User: The target is the MD-2-related lipid-recognition domain-containing protein from Pelobates.

Target sequence: MKTVIVFVFGVNLLCPGENKEWPTHTLCKTKDLESYYKSCDPFQDFGLSILPCDKYLDNAFAMKIGIILRRDANKMRTVLKLSYDGKYLIAVKKLICDDADKRYSFCGRKKGEYLQIDQTVTFHLLIIPKGNYFLELELFNEDDFKLACANITIISS

Starting minibinder: SKTKEELKEEIKSDKEELLKVAEEKGIELLDDMEKIKEKMLKSDDIKEQAHIMKIILSLVKSIN

Co-folded model of the target and the binder:
């Protein structure tokens, strides 16, 4: 009984306000560009990389995300929210997997599978403009279950 | 250097392009354009508004 009580109180005292907070990971750290991500999924941390690490946008970037599915994902949609210098700008939604659009090998995966998403991203700017960017990337299945959540901070100086 | 009227026209053109690209790519904008404009107008700097519009457009164009 005392061991159980100490364990419960220890958890509560270490995390007042009720949650586990995942560590902040470094994506990029150069003289002119810093970027970081943190999982906002209460149940898992995950891997994210974006390369090359460069504020000049004349190159395609390789983005890799790795997560474990906690639900079947027969359909998937992403929601992306952007803030710039502390101002919320826009949120967008896109279906990336459904019955009519299973172009990606990661579509139709089952609960318990490791899901790896590899994507090439090309921007239509020459350089990441100076400022602080905050992106929240969420991924949902057909039942609106949140499969993944990432908070991304980008500091261009 | 661009005039205030040139920047207003550029913002209008970029908004039209944003809606076109979003439709073509099957991207749903979860805020209507009036809400986006309202948030941008907390700054009276037309150069900043044009800059923010370019950032939004670049984001939407980069989604596959």
């Amino acid at each position: 009984m005392k061991t159980v009580i100490v364990f419960v109180f220890g958890v509560n005292l270490l995390c007042p306000g009720e949650n586990k907070e995942w560590p902040t990971h470094t994506l990029c750290k150069t003289k002119d560009l810093e970027s970081y991500y943190k999982s906002c999924d209460p149940f898992q941390d995950f891997g994210l990389s974006i390369l090359p690490c460069d504020k000049y946008l004349d190159n395609a970037f390789a983005m890799k995300i790795g997560i474990i599915l906690r639900r079947d994902a027969n359909k998937m949609r992403t929601v992306l929210k952007l803030s710039y210098d502390g101002k919320y700008l826009i949120a967008v939604k896109k279906l990336i997997c459904d019955d009519a659009d299973k172009r990606y090998s990661f579509c139709g995966r089952k609960k318990g599978e490791y899901l790896q998403i590899d994507q090439t991203v090309t921007f239509h700017l020459l350089i990441i403009p100076k400022g602080n960017y905050f992106l929240e990337l969420e991924l949902f299945n057909e039942d609106d279950f949140k499969l993944a959540c990432a908070n991304i901070t980008i500091i261009s100086s | 250097s661009k005039t205030k009227e040139e920047l207003k026209e550029e913002i209008k053109s970029d908004k039209e392009e944003l809606l076109k690209v979003a439709e073509e790519k099957g991207i749903e904008l979860l805020d209507d354009m009036e809400k986006i404009k309202e948030k941008m107008l907390k700054s009276d700097d037309i150069k900043e508004q044009a800059h923010i519009m370019k950032i939004i457009l670049s984001l939407v164009k980069s989604i596959n």

All structures and binding outcomes here are computed rather than measured.

The first mutation is Leu59→Gln, in binder helix 3, where leucine rests against target Leu80 and Leu82. I need a binder at least as good as the start. Does this one clear that bar?

Expert: No, it is predicted to fall far short. Gln59 keeps only the contact with target Leu82, and its polar amide probably suits this greasy strand surface poorly. The start remains the incumbent.

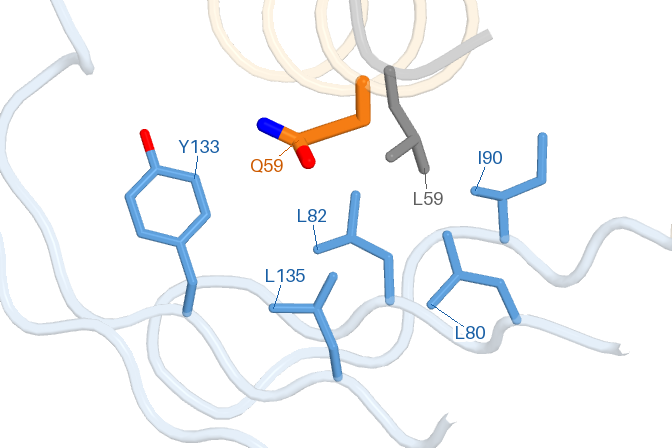
Leu59→Gln, with the old side chain gray, the new one orange, and target Leu80, Leu82, Ile90, Tyr133 and Leu135 blue. Each close-up shows one of several predicted models, with close polar atoms joined by dashes; the text goes by what most predictions agree on, which may be fewer bonds.

User: Met33, in helix 2, has no steady target contact. Does binding rise after Met33→Ile?

Expert: No, predicted binding stays about flat. Isoleucine finds no lasting partner here either, and the incumbent stays.

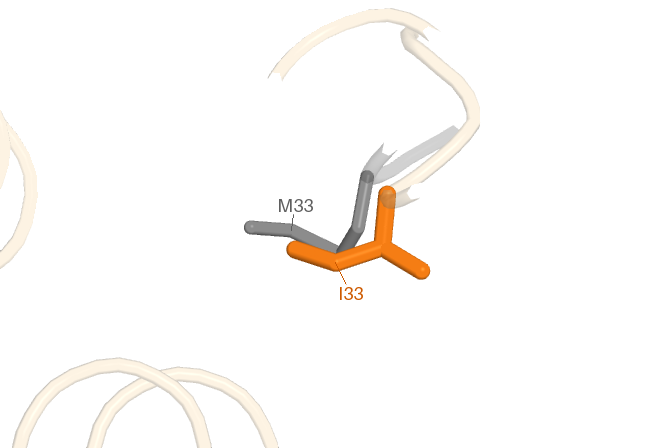
Met33→Ile, with no target residue near enough to draw.

User: Next is Met33→Ile/His51→Leu/Lys54→Arg. In helix 3, His51 hydrogen-bonds to target Tyr84 and touches it and Pro129, while the other two lack steady contacts. Is this design worse than the incumbent?

Expert: No, it is predicted to be better, and all three mutations carry forward. Leu51 keeps the packing without the hydrogen bond, and Arg54 reaches target Leu125. Better nonpolar packing may explain the gain, though neither change is tested alone.

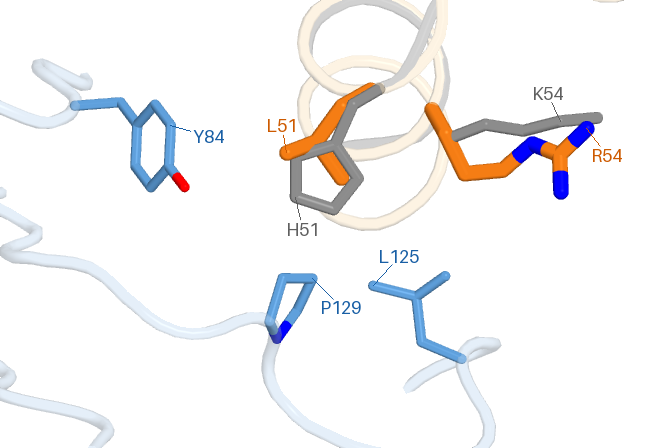
His51→Leu/Lys54→Arg beside target Tyr84, Leu125 and Pro129.

User: Binder loop residue Leu30 pairs its backbone with target Ala91 and lies against Ala91, Val92 and Lys93. Does Leu30→Asn at least match the incumbent?

Expert: No, it falls short in the prediction and is dropped. Asn30 keeps the backbone bond but touches only target Ala91, while binder Asp31 loses its packing with target Tyr88 and its bond to Ala91. A larger nonpolar side chain probably helps seat this loop.

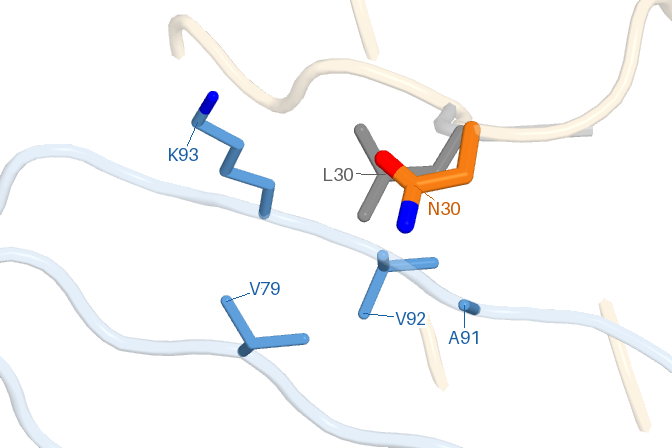
Leu30→Asn with target Val79, Ala91, Val92 and Lys93.

User: Determine whether binding rises after Asp31→Phe/Ile55→Tyr/Lys61→Glu. Loop residue Asp31 hydrogen-bonds to target Tyr88 and Ala91. In helix 3, Ile55 touches target Tyr84 and Tyr133, and Lys61 touches target His124.

Expert: No, predicted binding falls sharply, so the incumbent stands. The binder cannot be placed reliably, leaving no contacts to interpret. Lost hydrogen bonds or crowding by tyrosine are possibilities, but no single mutation can be blamed.

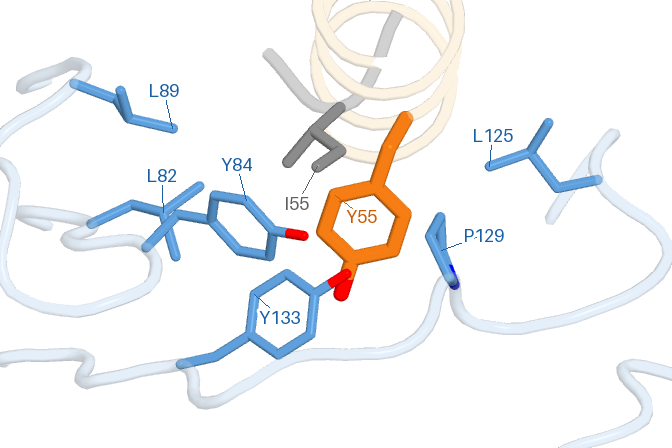
Ile55→Tyr amid target Leu82, Tyr84, Leu89, Leu125, Pro129 and Tyr133.

User: Is Ile56→Met/Leu59→Phe/Ile63→Phe worse than the incumbent? In helix 3, Ile56 meets target Leu89 and Ile90, and Leu59 meets Leu80 and Leu82. Ile63, in the binder's tail, grazes target Leu80, Val92 and Lys94.

Expert: No, it is modelled as better and becomes the incumbent. Met56 keeps the same partners, Phe59 contacts target Leu82, Ile90, Val92 and Leu135, and Phe63 settles onto the residues isoleucine only grazed. Together they probably fill the hydrophobic surface more fully, outweighing polar contacts lost at binder Glu28, Asp31 and Asn64.

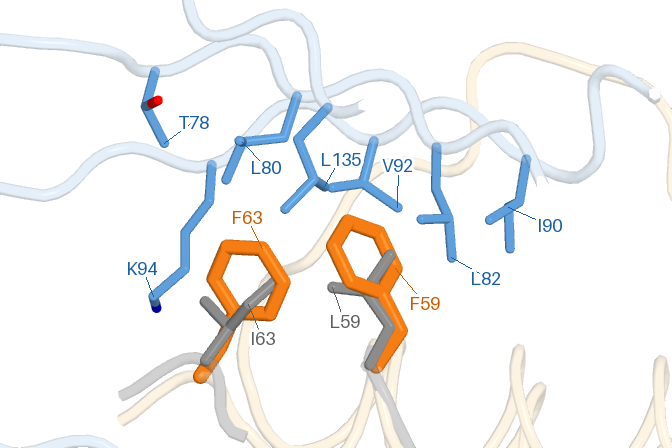
Leu59→Phe/Ile63→Phe against target Leu80, Leu82, Ile90, Val92, Lys94 and Leu135.

User: Ile46, in helix 3, makes no lasting target contact. Is Ile46→Val at least as good as the incumbent?

Expert: Yes, it is a predicted match, though not adopted. Valine also stays off the target, so the missing methyl group probably matters little.

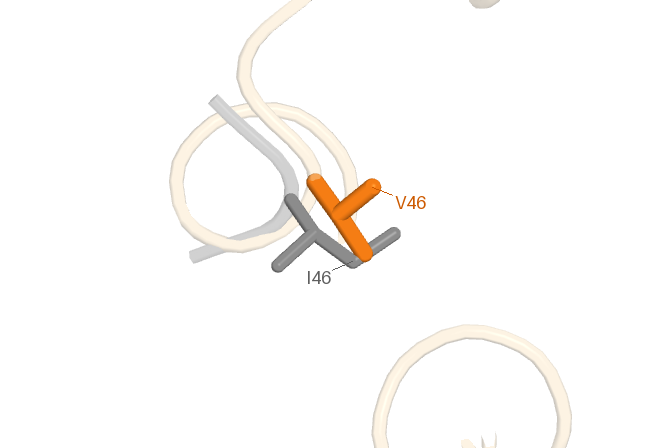
Ile46→Val, with no target residue within drawing range.

User: Binder loop residue Asp45 also lacks a steady target partner. Does Asp45→Asn raise binding?

Expert: No, computed binding is about level, and aspartate stays. Asn45 gains no contact, and binder Leu51 loses touch with target Tyr84 at no evident cost.

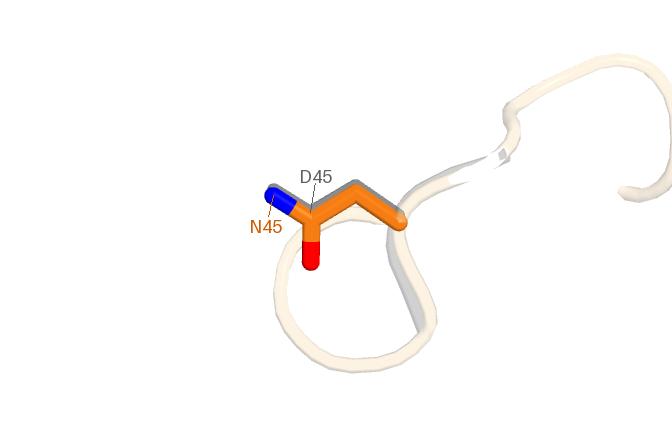
Asp45→Asn, with no target residue close enough to show.

User: Val21, in helix 1, does not steadily touch the target. Is Val21→Ala worse?

Expert: No, it is predicted to be equivalent. Alanine is likewise outside the interface, which probably explains the tie. The incumbent is unchanged.

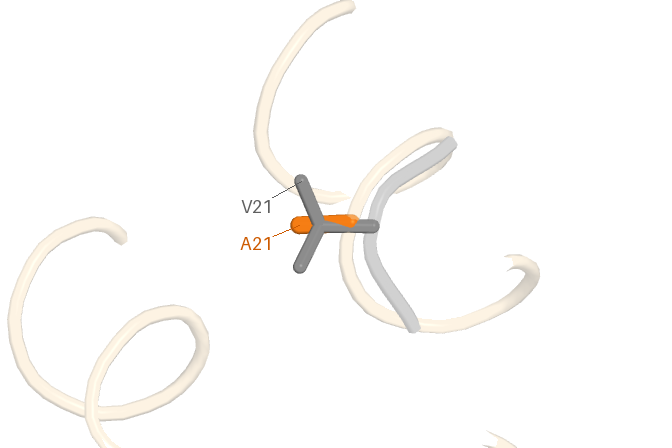
Val21→Ala, with the target too distant to draw.

User: Consider Leu30→Trp/Glu48→His/Leu51→Tyr. Leu30 lies along target Ala91 to Lys93, Glu48 in helix 3 forms a salt bridge with target Lys87, and Leu51 touches target Tyr84 and Pro129. Does this clear the incumbent's bar?

Expert: Yes, it matches the incumbent in the prediction, without replacing it. Trp30 keeps the backbone pairing and covers target Val79, Lys81, Ala91 and Lys93, and binder Asp31 regains its bond to Ala91. His48 loses the salt bridge, and Tyr51 retains only target Pro129. Gains and losses may cancel.

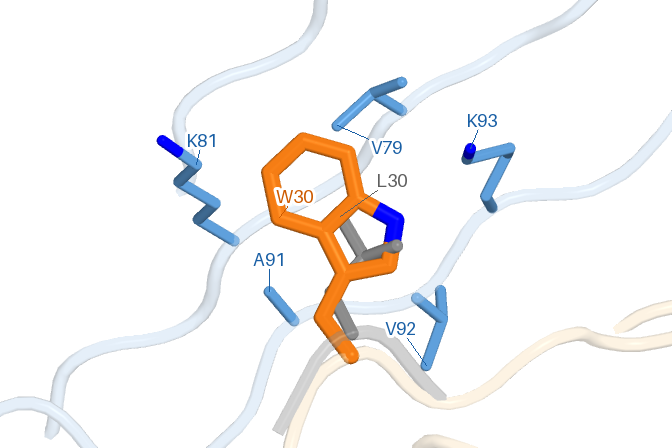
Leu30→Trp with target Val79, Lys81, Ala91, Val92 and Lys93.

User: Binder Lys61 leans on target His124. Determine whether binding rises after Lys61→Arg.

Expert: No, it is expected to stay flat, so lysine remains. Arginine makes the same contact, plausibly because it is also long and positively charged.

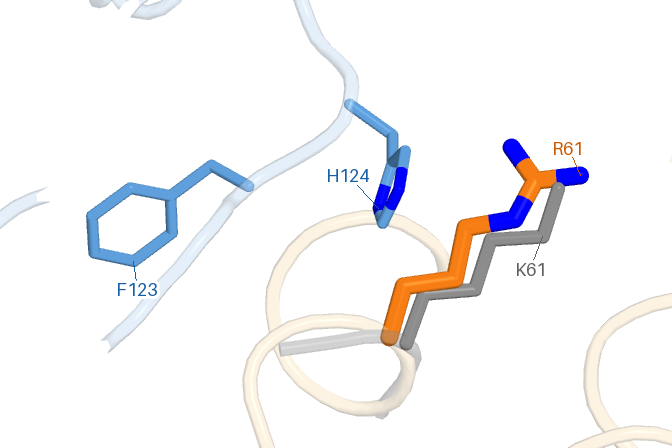
Lys61→Arg beside target Phe123 and His124.

User: Is Leu51→Met/Lys61→Glu/Phe63→Tyr worse? Leu51 touches target Tyr84 and Pro129, Lys61 touches target His124, and Phe63 covers target Leu80, Val92 and Lys94.

Expert: Yes, it is predicted to be worse and is set aside. Met51 and Tyr63 keep those partners, and Tyr63 adds hydrogen bonds to target Thr78, but Glu61 leaves His124. Elsewhere in the binder, Glu28 regains a salt bridge, Glu48 loses one, and Asn64 loses its bond to target Gln119. The losses may dominate, but the mutations' effects cannot be separated.

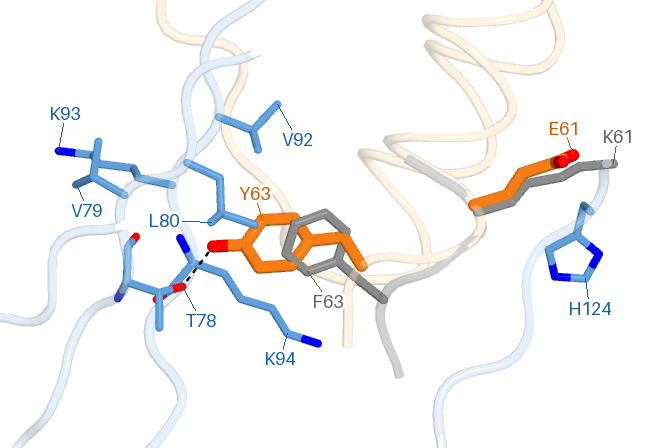
Lys61→Glu/Phe63→Tyr near target Thr78, Leu80, Val92, Lys94 and His124.

User: Binder Phe59 sits among target Leu82, Ile90, Val92 and Leu135. Does Phe59→His at least equal the incumbent?

Expert: No, its predicted binding falls short, and phenylalanine stays. His59 trades target Leu135 for Leu80, and binder Asn64 loses its backbone bond to target Lys94. As with glutamine, the likely problem is polarity in hydrophobic surroundings.

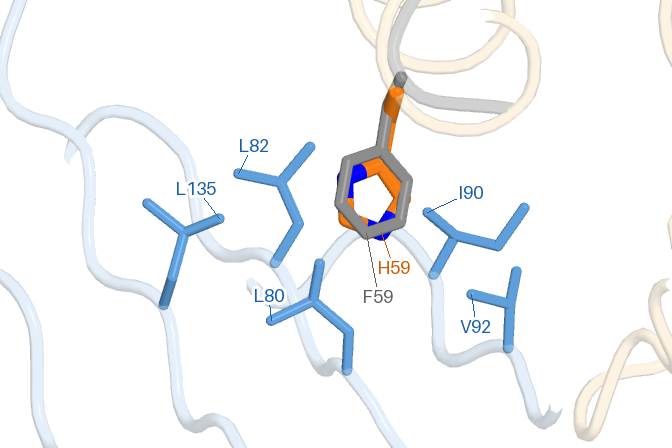
Phe59→His among target Leu80, Leu82, Ile90, Val92 and Leu135.

User: Does binding rise with Leu30→Met/Ser62→Asn/Asn64→Trp? Leu30 lines target Ala91 to Lys93, Ser62 in helix 3 touches target Phe123, and terminal Asn64 hydrogen-bonds to target Lys94 and Gln119.

Expert: No, modelled binding falls, and the incumbent holds. Met30 and Asn62 keep their partners, with Met30 adding target Val79. Trp64 gives up the Gln119 hydrogen bond but spreads over a patch including target Ile96, Phe106 and Ile117. Binder Leu51 slips off target Tyr84, but the contacts do not clearly explain the decline.

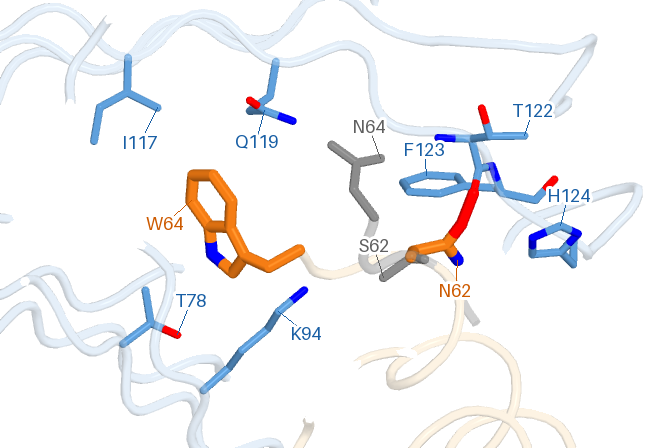
Ser62→Asn/Asn64→Trp near target Thr78, Lys94, Ile117, Gln119 and Phe123.

User: Binder loop residue Leu29 only brushes target Ile90, Ala91 and Val92. Is Leu29→Glu worse than the incumbent?

Expert: Yes, the prediction is worse, so leucine stays. Glu29 forms a backbone bond and salt bridge with target Lys93, while binder Glu28 moves to target Arg77 and binder Leu30 loses its pairing with target Ala91. The loop appears to slide along the strand into a less favorable alignment.

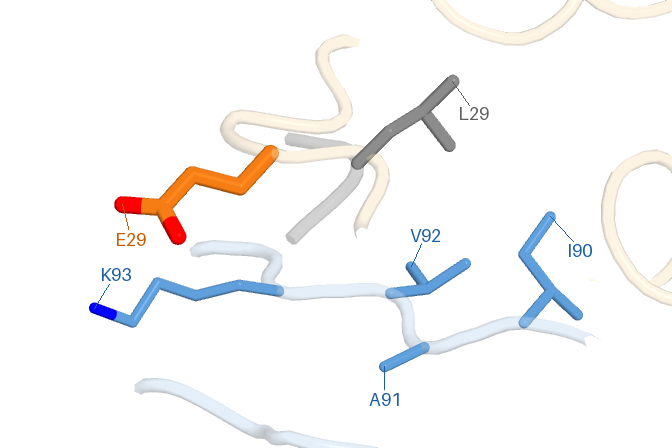
Leu29→Glu alongside target Ile90, Ala91, Val92 and Lys93.

User: Take Glu28→Asp/Leu51→Phe/Lys61→Leu. Loop residue Glu28 pairs its backbone with target Lys93, Leu51 touches target Tyr84 and Pro129, and Lys61 meets target His124. Is this at least as good as the incumbent?

Expert: No, it is predicted to fall far short and is discarded. Asp28 keeps the pairing, Phe51 exchanges target Tyr84 for Tyr133, and Leu61 hardly reaches His124. Binder Lys25, Glu48 and Ile55 lose their links to target Lys94, Lys87 and Pro129, respectively, suggesting that the combination disturbs the fit widely.

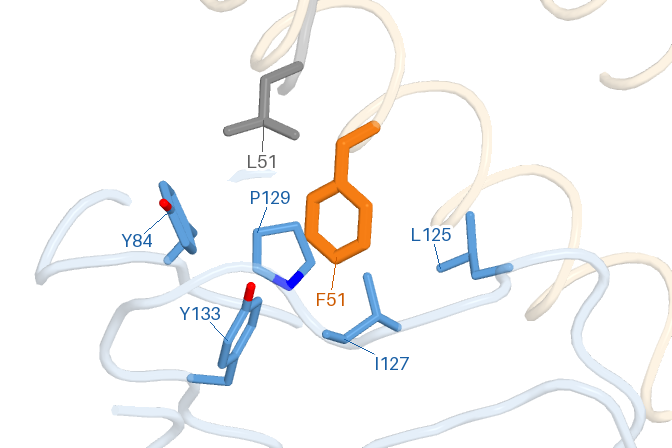
Leu51→Phe with target Tyr84, Leu125, Ile127, Pro129 and Tyr133.

User: Lys15, in helix 1, has no steady target partner. Determine whether binding rises after Lys15→Tyr.

Expert: Yes, predicted binding rises, making this the incumbent. Tyr15 has no steady partner either, but binder Asp31 and Asn64 regain hydrogen bonds to the backbones of target Ala91 and Thr120. The effect is presumably indirect, and the contacts do not reveal how it arises.

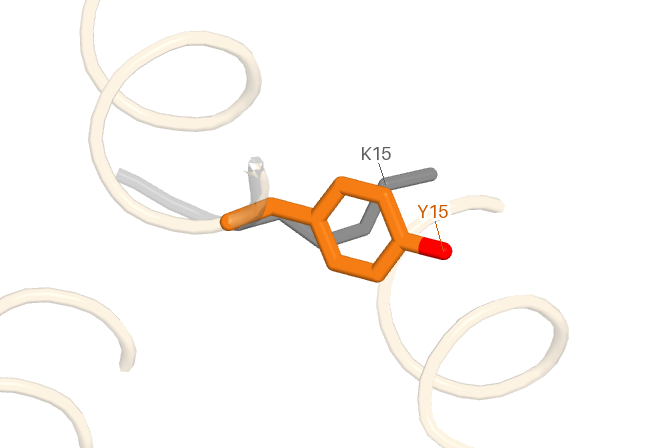
Lys15→Tyr, with no target residue near enough to draw.

User: Binder loop residue Ile27 rests on target Val92 and Lys94. Is Ile27→Val worse?

Expert: No, it is computed to be about equivalent, and isoleucine is retained. Val27 touches only target Val92, suggesting that the packing against Lys94 adds little.

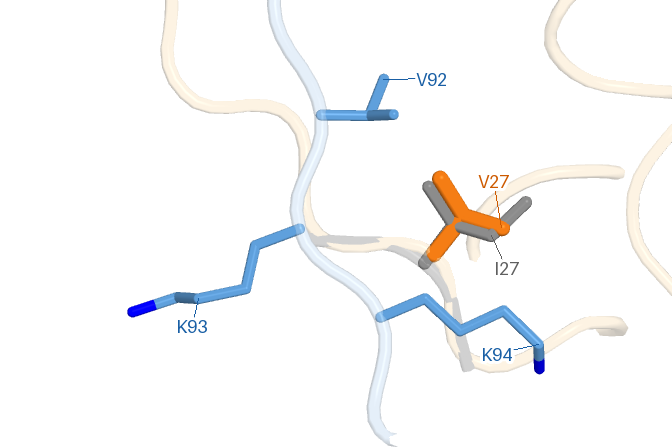
Ile27→Val beside target Val92, Lys93 and Lys94.

User: Does Gly26→Glu/Ile55→Ser/Asn64→Leu clear the incumbent's bar? Loop residue Gly26 skims target Lys93 and Lys94, Ile55 contacts target Tyr84, Pro129 and Tyr133, and Asn64 hydrogen-bonds to target Lys94, Gln119 and Thr120.

Expert: No, it falls far short in the prediction and is not kept. Glu26 gains a salt bridge with target Arg103, but Ser55 retains only target Tyr133, now with a hydrogen bond. Leu64 swaps the side-chain hydrogen bonds for packing against target Ile96 and Gln119, and binder Arg54 and Ser58 leave target Leu125. Poorer helix packing and lost tail bonds may both contribute.

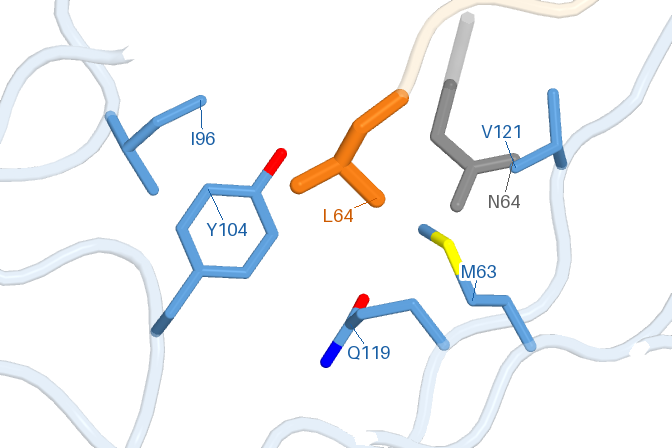
Asn64→Leu, with the old binder overlaid on the new pose, near target Met63, Ile96, Tyr104, Gln119 and Val121.

User: Which design is best overall?

Expert: The design carrying Lys15→Tyr/Met33→Ile/His51→Leu/Lys54→Arg/Ile56→Met/Leu59→Phe/Ile63→Phe is predicted to bind far better than the start, with a confidently modelled interface.

Final sequence: SKTKEELKEEIKSDYEELLKVAEEKGIELLDDIEKIKEKMLKSDDIKEQALIMRIMLSFVKSFN

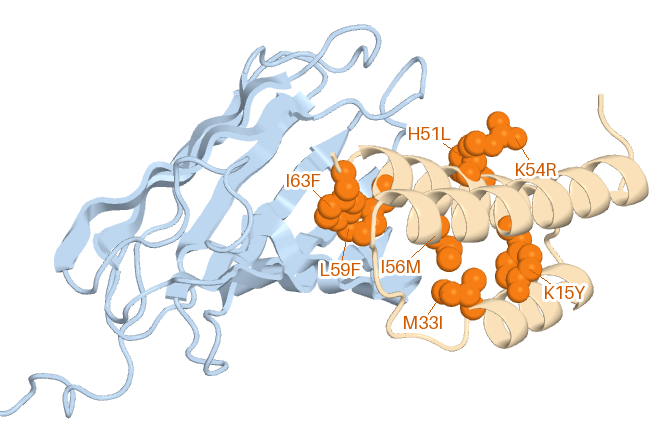
The final complex, with the target pale blue, the binder pale orange and side chains that differ from the start as orange spheres.

User: What does this target want from a binder?

Expert: The predictions favor hydrophobic side chains against the target's strands. Binder Met56, Phe59 and Phe63, introduced together, cover target Leu80, Leu82, Leu89, Ile90, Val92 and Leu135, while binder Leu51 and Ile55 cover target Tyr84, Pro129 and Tyr133. Nearby, binder Arg54 rests on target Leu125, and lysine or arginine at 61 suits target His124.

They also favor pairing the binder's backbone at 28 and 30 with target Lys93 and Ala91, with a sizeable nonpolar side chain at 30 and hydrogen bonds from binder Asp31 and Asn64. Tyrosine at 15 appears to help indirectly.

The clearest things to avoid are polar residues at 59, asparagine at 30 and glutamate at 29. Replacing Ile55 or Asn64, or removing the positive charge at 61, also looks risky, though that evidence comes only from combined mutations.